Designing a minibinder against a Nitrospirota peroxiredoxin

The target is a peroxiredoxin from Nitrospirota: MHYPYSSRNWRPPVKKIAVIITRGGWNNLLQACEWIALAAASGMEVRGYFRDEAAGRMTKAKIKELTMSSDYRGREAFVRDLLKKENKADLSKLMQTAKETGNVKFSVCKDSLKYFDLRVDELIPELDEVQNAEAFWKEAILPADQVLTF

The starting binder is: SESRPLTIRDGDVVYRIRVRVDEDDDDATVVVTRSGRRRSRRIERRYRNRRGLSVDELLGLVAAEILSSS

Backbone model:
């Protein structure tokens, strides 16, 4: 790539990341939120897309459920206390904080809403858009510098 | 009060929805912009909010209509 001679006018392009989140386990959603927060803090433009099981968790009723996988058996209370102490127990708040950078938008899969019989008014307000996969592919994936899946 | 803006994307078609409900609950305004590849249309509807729906409830109804037709 040829670099223009006058560097004073050069600005690095904003890096774009698309994040597809499919699994609905609380621990998986936490991982997705933490990587999104890192990308946002690094100045990246982030587009998060919740599908399938993950879309099913994006309701006001379910977003705070702190269910853990069987790998945490015998350690649930300890881990819950750590998550609360570290301010990681509230996923919607983590999402809200990431959006305050101004570089993050979240969307949910249109078909997944049908599968889980969800109304838009049941969804958490942190979701900016409802879209099908074709729209996300064209709008976020194709122009992305990186694609992560969870 | 006024709803948060909501966008629905279906391929190249984009719907942008805003809803406002009068504090007296007797007047509501729904604005939907539909944008495609060639043109966009803006539809504004005023109606009597006799059921007393909140901005979120009315937004949900408008979104459900759009989602059911796409």
């Amino acid at each position: 790539m040829h670099y223009p001679y006058s560097s004073r006018n050069w600005r690095p392009p904003v890096k774009k990341i698309a994040v597809i989140i499919t699994r609905g386990g609380w621990n998986n959603l936490l991982q997705a939120c933490e990587w999104i927060a890192l990308a946002a803090a690094s100045g990246m433009e982030v587009r998060g897309y919740f599908r399938d099981e993950a879309a099913g968790r994006m309701t006001k009723a379910k977003i705070k459920e702190l269910t853990m996988s069987s790998d945490y058996r015998g350690r649930e209370a300890f881990v819950r206390d750590l998550l609360k102490k570290e301010n990681k127990a509230d996923l919607s708040k983590l999402m809200q904080t990431a959006k305050e950078t101004g570089n993050v938008k979240f969307s949910v899969c249109k078909d997944s809403l049908k599968y889980f019989d969800l109304r838009v008014d049941e969804l958490i307000p942190e979701l900016d858009e409802v879209q099908n996969a074709e729209a996300f592919w064209k709008e976020a994936i194709l122009p992305a510098d990186q694609v992560l899946t969870f | 009060s006024e709803s948060r803006p909501l966008t629905i994307r279906d391929g190249d078609v984009v719907y942008r929805i805003r809803v406002r409900v009068d504090e007296d609950d007797d007047d509501a305004t729904v604005v939907v912009t539909r944008s495609g590849r060639r043109r966009s249309r803006r539809i504004e509807r005023r109606y009597r909010n006799r059921r007393g729906l909140s901005v979120d409830e009315l937004l949900g109804l408008v979104a459900a209509e759009i989602l059911s037709s796409s």

All structures and binding effects here are computed rather than measured, so they could be mistaken.

How would binding shift if the starting design, our first incumbent, took on R4M and T7W? Both sit in the binder's first strand. Arg4 rests against target Pro125 and hydrogen-bonds to the backbone of target Leu127. Thr7 pairs backbones with target Asp128 and Val130 and touches Glu129.

Prediction: It would likely weaken sharply. The mutant has no reliable bound structure. Losing arginine's contacts or crowding the paired strands with tryptophan could be responsible, and the incumbent stays.

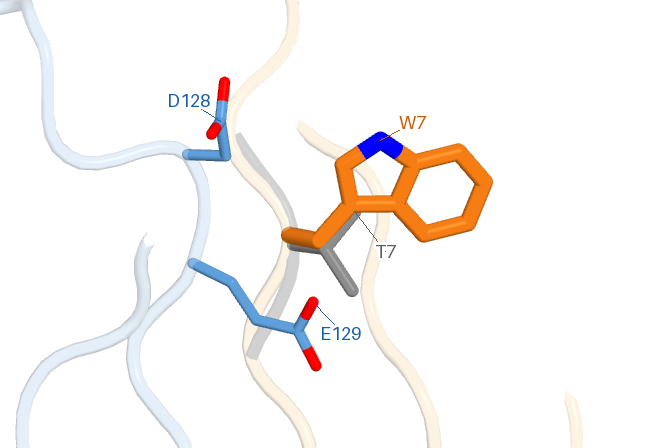
T7W beside target Asp128 and Glu129, with the old side chain gray, the new one orange and target residues blue. Dashes in these pictures mark polar contacts in a single prediction; only those that persist from model to model count as bonds in the text.

What is the verdict on D12W, D56Y and A63Y? Binder Asp12, in a loop, forms a salt bridge with target Lys138. In the helix, Asp56 grazes target Lys60 and Asp121, while Ala63 sits against target Val120.

Prediction: Highly detrimental. No dependable pose emerges, and the mutant is dropped. Tyrosine may not fit where alanine did, but any of these bulky aromatics could be at fault.

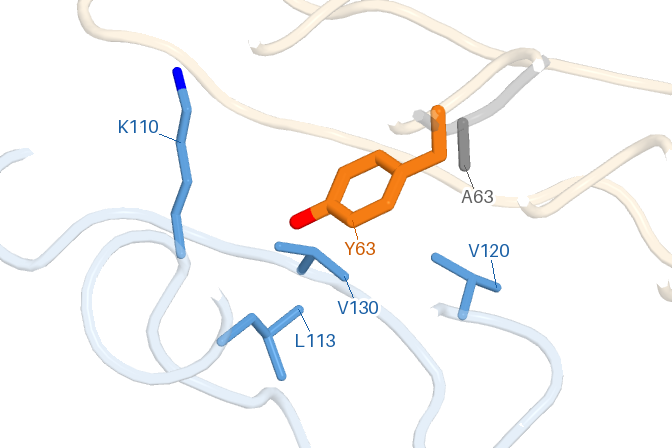
A63Y with target Lys110, Leu113, Val120 and Val130.

With I8T and L67D, does the binder hold on any differently? Its strand residue Ile8 brushes target Val130, and its helix residue Leu67 lies against target Lys110.

Prediction: Yes, it loses much of its hold, and its placement becomes uncertain. Both changes make a hydrophobic side chain polar, which may weaken the binder's fold or its contact surface. Neither is kept.

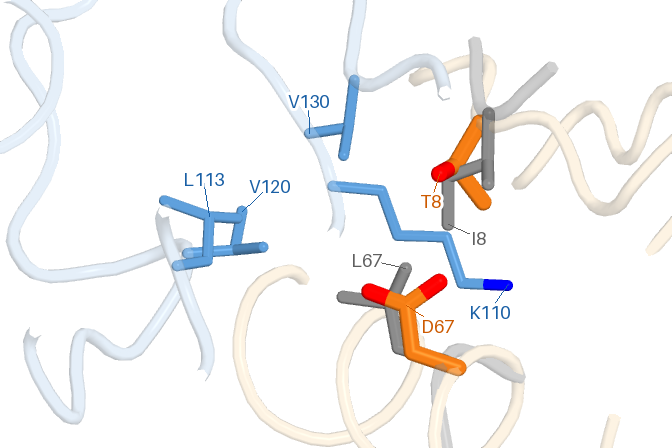
L67D and I8T with target Lys110, Leu113, Val120 and Val130.

How would binding respond to T7R and I8Y? Binder Thr7 pairs with target Asp128 and Val130 and touches Glu129, while Ile8 lightly meets Val130.

Prediction: It would probably fall steeply, with no trustworthy complex. Arginine might seem suited to these acidic neighbours, but enlarging adjacent side chains may disturb the strand pairing. The incumbent remains.

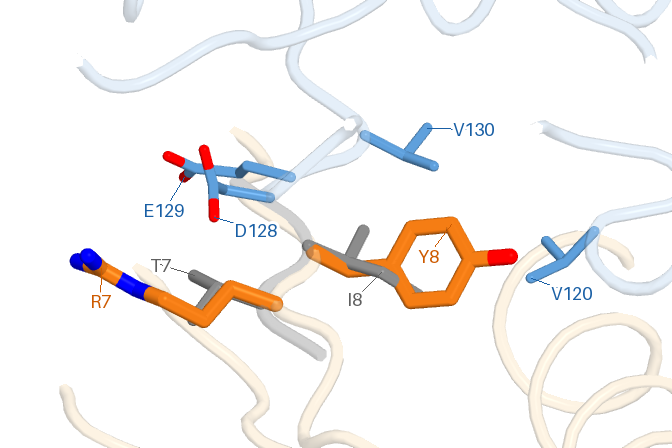
T7R and I8Y with target Val120, Asp128, Glu129 and Val130.

What is the verdict on R9H and D10S? Binder Arg9, in the first strand, forms a salt bridge with target Glu129, touches Gln131 and pairs backbones with Val130 and Asn132. Asp10, in the following loop, forms a salt bridge with target Lys110 and hydrogen-bonds to Asn132.

Prediction: Detrimental, so the mutant is set aside. His9 hydrogen-bonds to target Glu129 and Gln131, touches Ala135 and keeps the Val130 pairing, but Ser10 only skims Lys110. Both residues lose their salt bridges and their bonds to Asn132, suggesting that this end of the strand loosens.

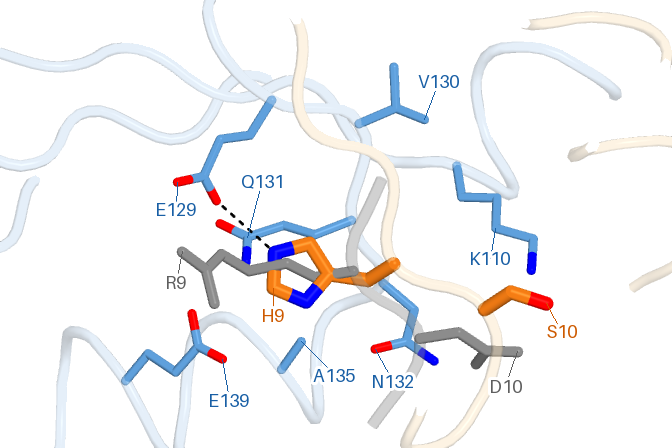
R9H and D10S with target Lys110, Glu129, Val130, Gln131 and Asn132.

If we swap in S40V, does the binder hold on differently? Ser40, in its fourth strand, has no lasting contact with the target.

Prediction: Not really. Val40 is equally uninvolved. Binder Arg37 no longer lies near the like-charged target Lys138, but this brings no clear benefit, and the incumbent stands.

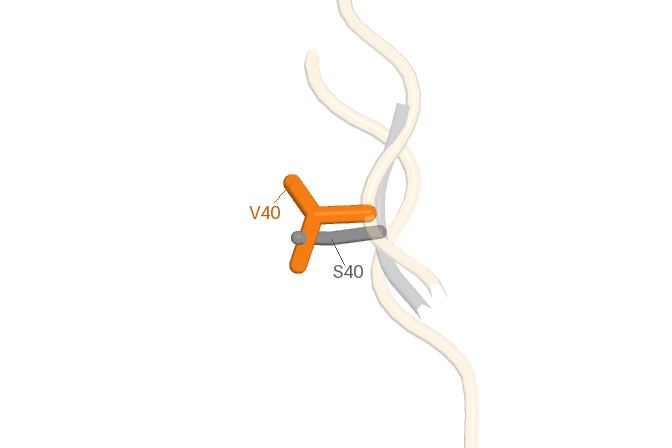
S40V, with no target residue near enough to draw.

How would binding shift with L61N? Leu61, in the binder's helix, makes no persistent target contact.

Prediction: It would probably strengthen. Asn61 hydrogen-bonds to target Arg119, as does the backbone of binder Glu57, and binder Leu6 settles against target Val120. Asparagine offers arginine a hydrogen-bond acceptor that leucine's side chain lacks, which may anchor the helix. This mutant becomes the incumbent.

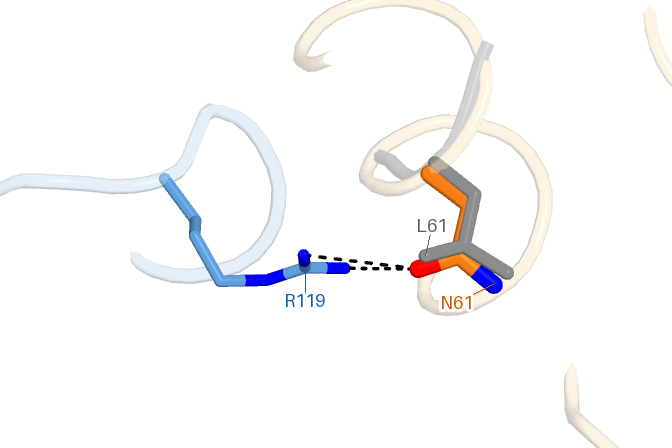
L61N with target Arg119.

What is the verdict on R4I, L6E and N61S? Binder Arg4 contacts target Pro125 and the Leu127 backbone, Leu6 leans on target Val120, and Asn61 bonds to target Arg119.

Prediction: Strongly detrimental, and the incumbent stays. Ser61 still bonds to Arg119, but the strand shifts: Ile4 meets target Val120 and Asp121, binder Pro5 moves against Val120, Leu123 and Leu127, and Glu6 merely grazes Asp128. The salt bridge from binder Asp56 to target Lys60 also goes. A charged residue probably suits the hydrophobic site beside Val120 poorly, though L6E is not tested alone.

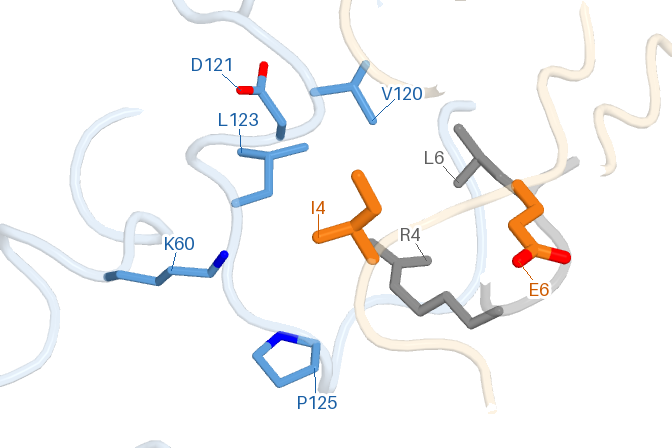
R4I and L6E with target Lys60, Val120, Asp121, Leu123 and Pro125.

Do R9N and D25T alter the binder's hold? Its Arg9 has the salt bridge to target Glu129, the Gln131 contact and the pairing with Val130 and Asn132. Its loop residue Asp25 has no regular target partner.

Prediction: Yes, it holds on better, and both changes enter the incumbent. Asn9 preserves the pairing and the Gln131 contact while hydrogen-bonding to target Glu129 and Glu139. Binder Asp10 nestles against target Lys110, although binder Asp12 loses its bridge to Lys138. Thr25 stays out of contact, so the compact amide at position 9 is the likelier, but unproven, source of the gain.

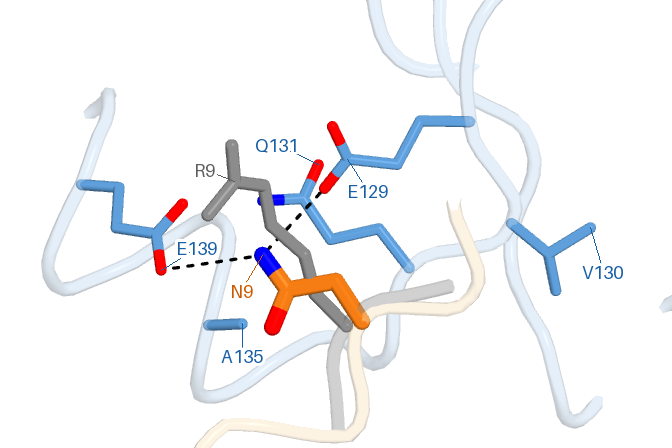
R9N with target Glu129, Val130, Gln131, Ala135 and Glu139.

How would binding shift with I8R, D10Y and D56N? Binder Ile8 brushes target Val130, Asp10 engages target Lys110 and Asn132, and Asp56 forms a salt bridge with target Lys60.

Prediction: It would likely weaken greatly, leaving no credible pose. The mutant removes negative charges facing target lysines and adds bulk and positive charge near Val130. Any of these could matter, and none is retained.

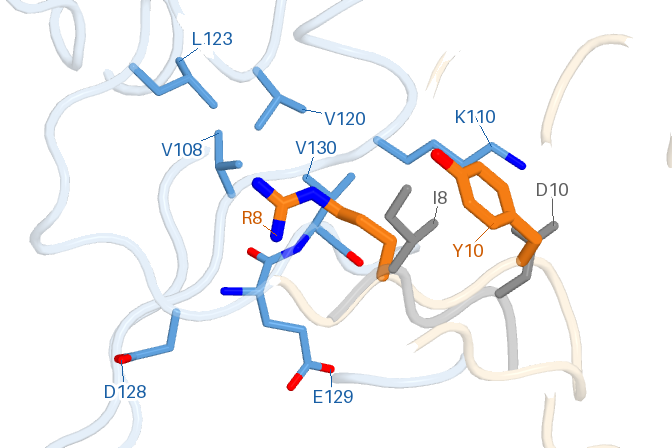
D10Y and I8R with target Lys110, Val120, Glu129 and Val130.

What is the verdict on R4E and I8Y? Binder Arg4 touches target Pro125 and bonds to the Leu127 backbone, while Ile8 just reaches target Val130.

Prediction: Very detrimental, so the incumbent is unchanged. Tyr8 hydrogen-bonds to target Lys110 and presses against it and Val130. However, Glu4 loses touch with the target, and binder Thr7 loses its backbone bond to Asp128. The new contacts apparently cannot compensate for a strand coming loose at one end.

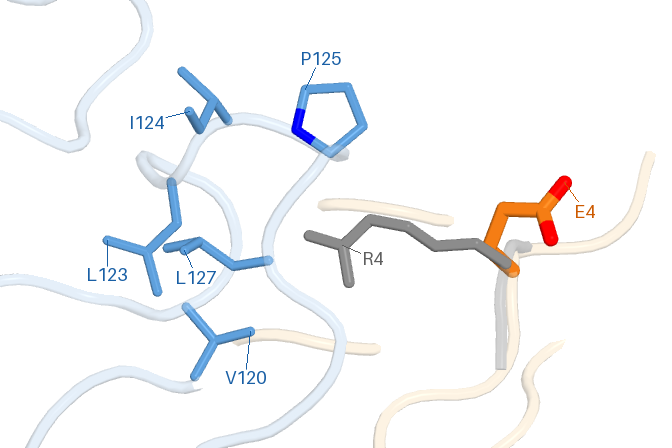
R4E with target Val120, Leu123, Ile124, Pro125 and Leu127.

With D10R alone, does the binder hold on differently? Its Asp10 sits against target Lys110, forms a salt bridge with it, and bonds through the backbone to Asn132.

Prediction: Yes, it loses hold badly and has no convincing bound position. A long, positive side chain probably repels or crowds Lys110. Asp10 stays.

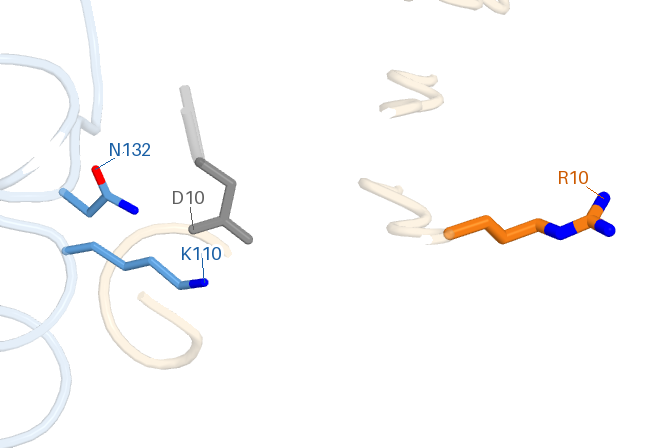
D10R with target Lys110 and Asn132.

How would binding respond to P5K, T7I and T33V? Binder Pro5 skims target Asp128, Thr7 pairs with Asp128 and Val130 and touches Glu129, and Thr33, in the third strand, has no stable target contact.

Prediction: It would probably strengthen, making this the incumbent. Ile7 keeps threonine's contacts, while Lys5 and Val33 form no lasting ones. Binder Leu6 gains contact with target Glu129, and Arg4 loses its bond to Leu127. These contacts hardly explain the gain. Removing proline and adding strand-favoring isoleucine and valine may steady the binder's sheet.

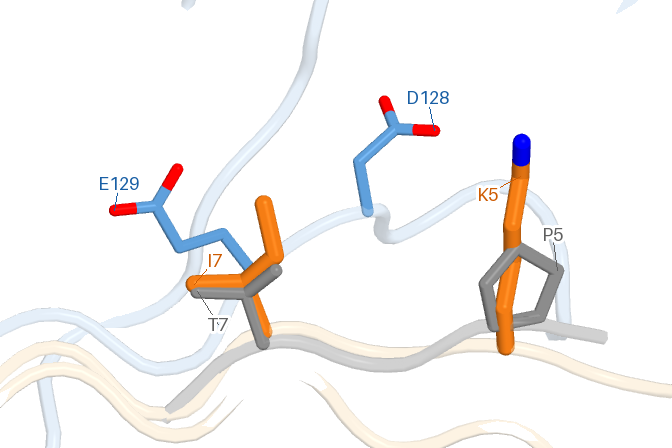
T7I and P5K with target Asp128 and Glu129.

What is the verdict on E2A, V13T and R51G? Glu2 is in the binder's first strand, Val13 and Arg51 are in loops, and none consistently touches the target.

Prediction: Neutral. The replacements also stay out of contact, which probably explains the tolerance. They are not carried forward.

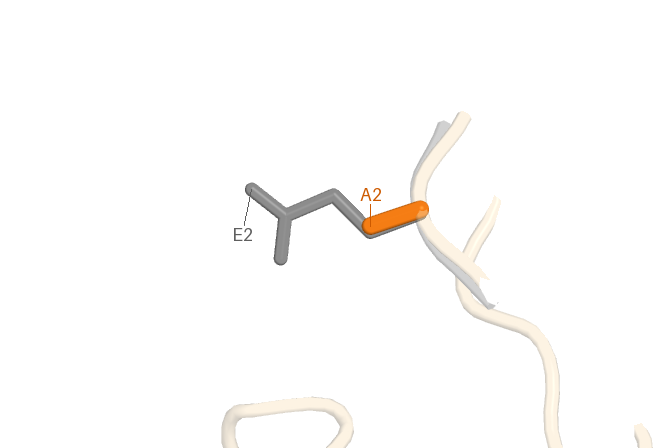
E2A, with no target residue close enough to show.

Do G36R, E57Q and E65A affect the binder's hold? Its helix residue Glu57 grazes target Arg119 and Asp121. Gly36, in a loop, and Glu65, in the helix, have no steady partners on the target.

Prediction: Not really, and the incumbent remains. Gln57 makes the same faint contacts, and Arg36 and Ala65 add none, suggesting that charge matters little at these positions.

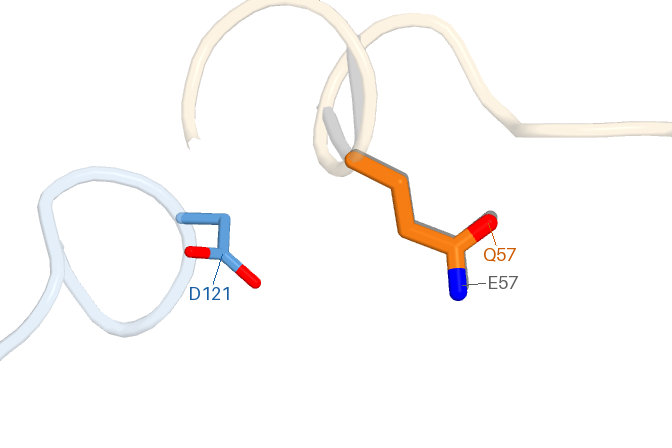
E57Q with target Asp121.

How would binding shift with D10S alone? Binder Asp10 still has its salt bridge to target Lys110 and its backbone bond to Asn132.

Prediction: It would probably not shift, so Asp10 is retained. Ser10 hydrogen-bonds to Lys110 and keeps the Asn132 bond. A small polar residue therefore seems sufficient. This casts suspicion on R9H in the earlier pairing with D10S, although the incumbent was different then.

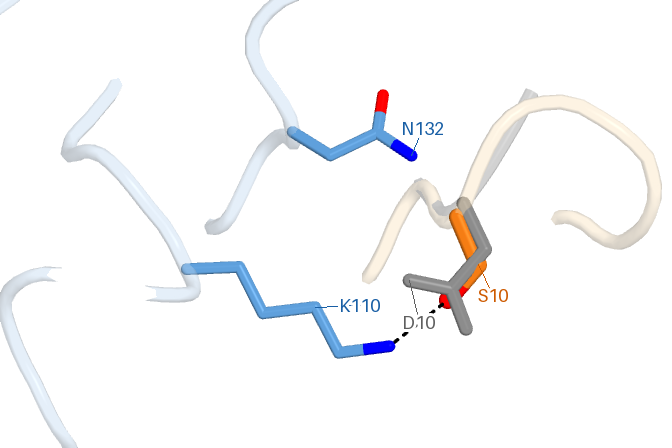
D10S with target Lys110 and Asn132.

What is the verdict on I7A, A64G and L67E? Binder Ile7 pairs with target Asp128 and Val130 and touches Glu129. In the helix, Ala64 brushes target Arg119 and Leu67 lies against target Lys110.

Prediction: Detrimental, and the mutant is dropped. Ala7 keeps the strand contacts, and binder Arg4 gains bonds to the backbone of target Leu123 and Ile124. However, Gly64 and Glu67 lose touch with the target, and the hydrogen bonds from binder Asn61 to Arg119 and from Ser70 to Lys110 vanish. The helix seems to loosen, perhaps through glycine's flexibility or the loss of leucine's hydrophobic surface.

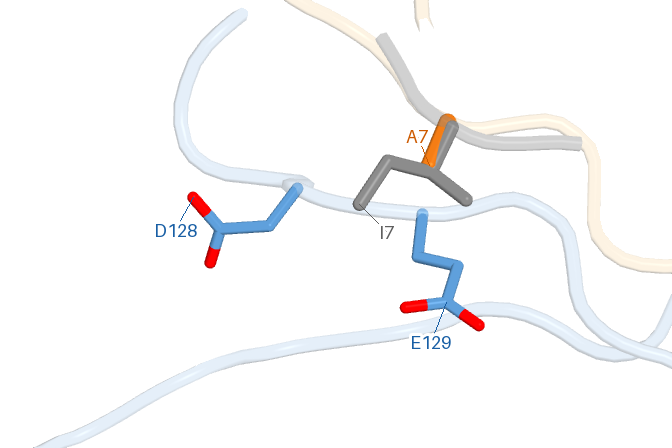
I7A with target Asp128 and Glu129.

The best design overall carries P5K, T7I, R9N, D25T, T33V and L61N. It is predicted to bind far better than the start, with a confidently modelled interface.

Its sequence is: SESRKLIINDGDVVYRIRVRVDEDTDDATVVVVRSGRRRSRRIERRYRNRRGLSVDELLGNVAAEILSSS

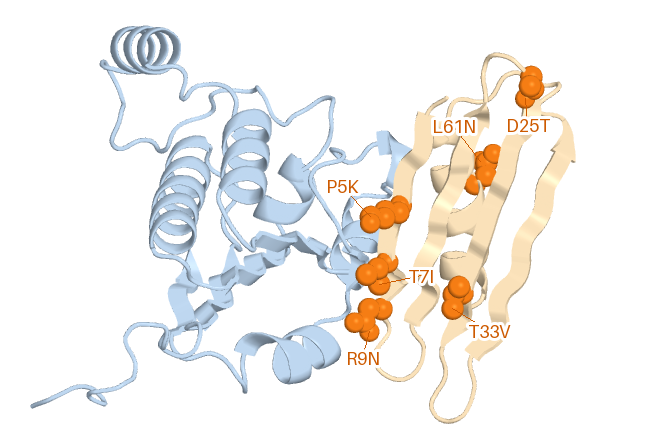
The final complex, with the target pale blue, the binder pale orange and side chains that differ from the start as orange spheres.

The predictions favor a binder whose first strand pairs with target Asp128, Val130 and Asn132. Along that strand, they favor isoleucine at binder position 7 and asparagine at 9, which bonds to target Glu129 and Glu139. Arg4 rests on target Pro125, and Leu6 on Val120 and Glu129. Position 10 suits a small polar partner for target Lys110, either aspartate or serine.

In the binder's helix, the predictions favor hydrophobic Leu59 and small Ala63 against target Val120, Leu67 and the nearby Ser70 against Lys110, Asp56 opposite Lys60, and a hydrogen-bond acceptor such as Asn61 for Arg119.

The clearest thing to avoid is arginine at binder position 10. Replacing Arg4 or Ile8, putting acids at 6 or 67, and placing very large side chains at 7 or 63 also accompany weaker predicted binding, though only in combination with other changes.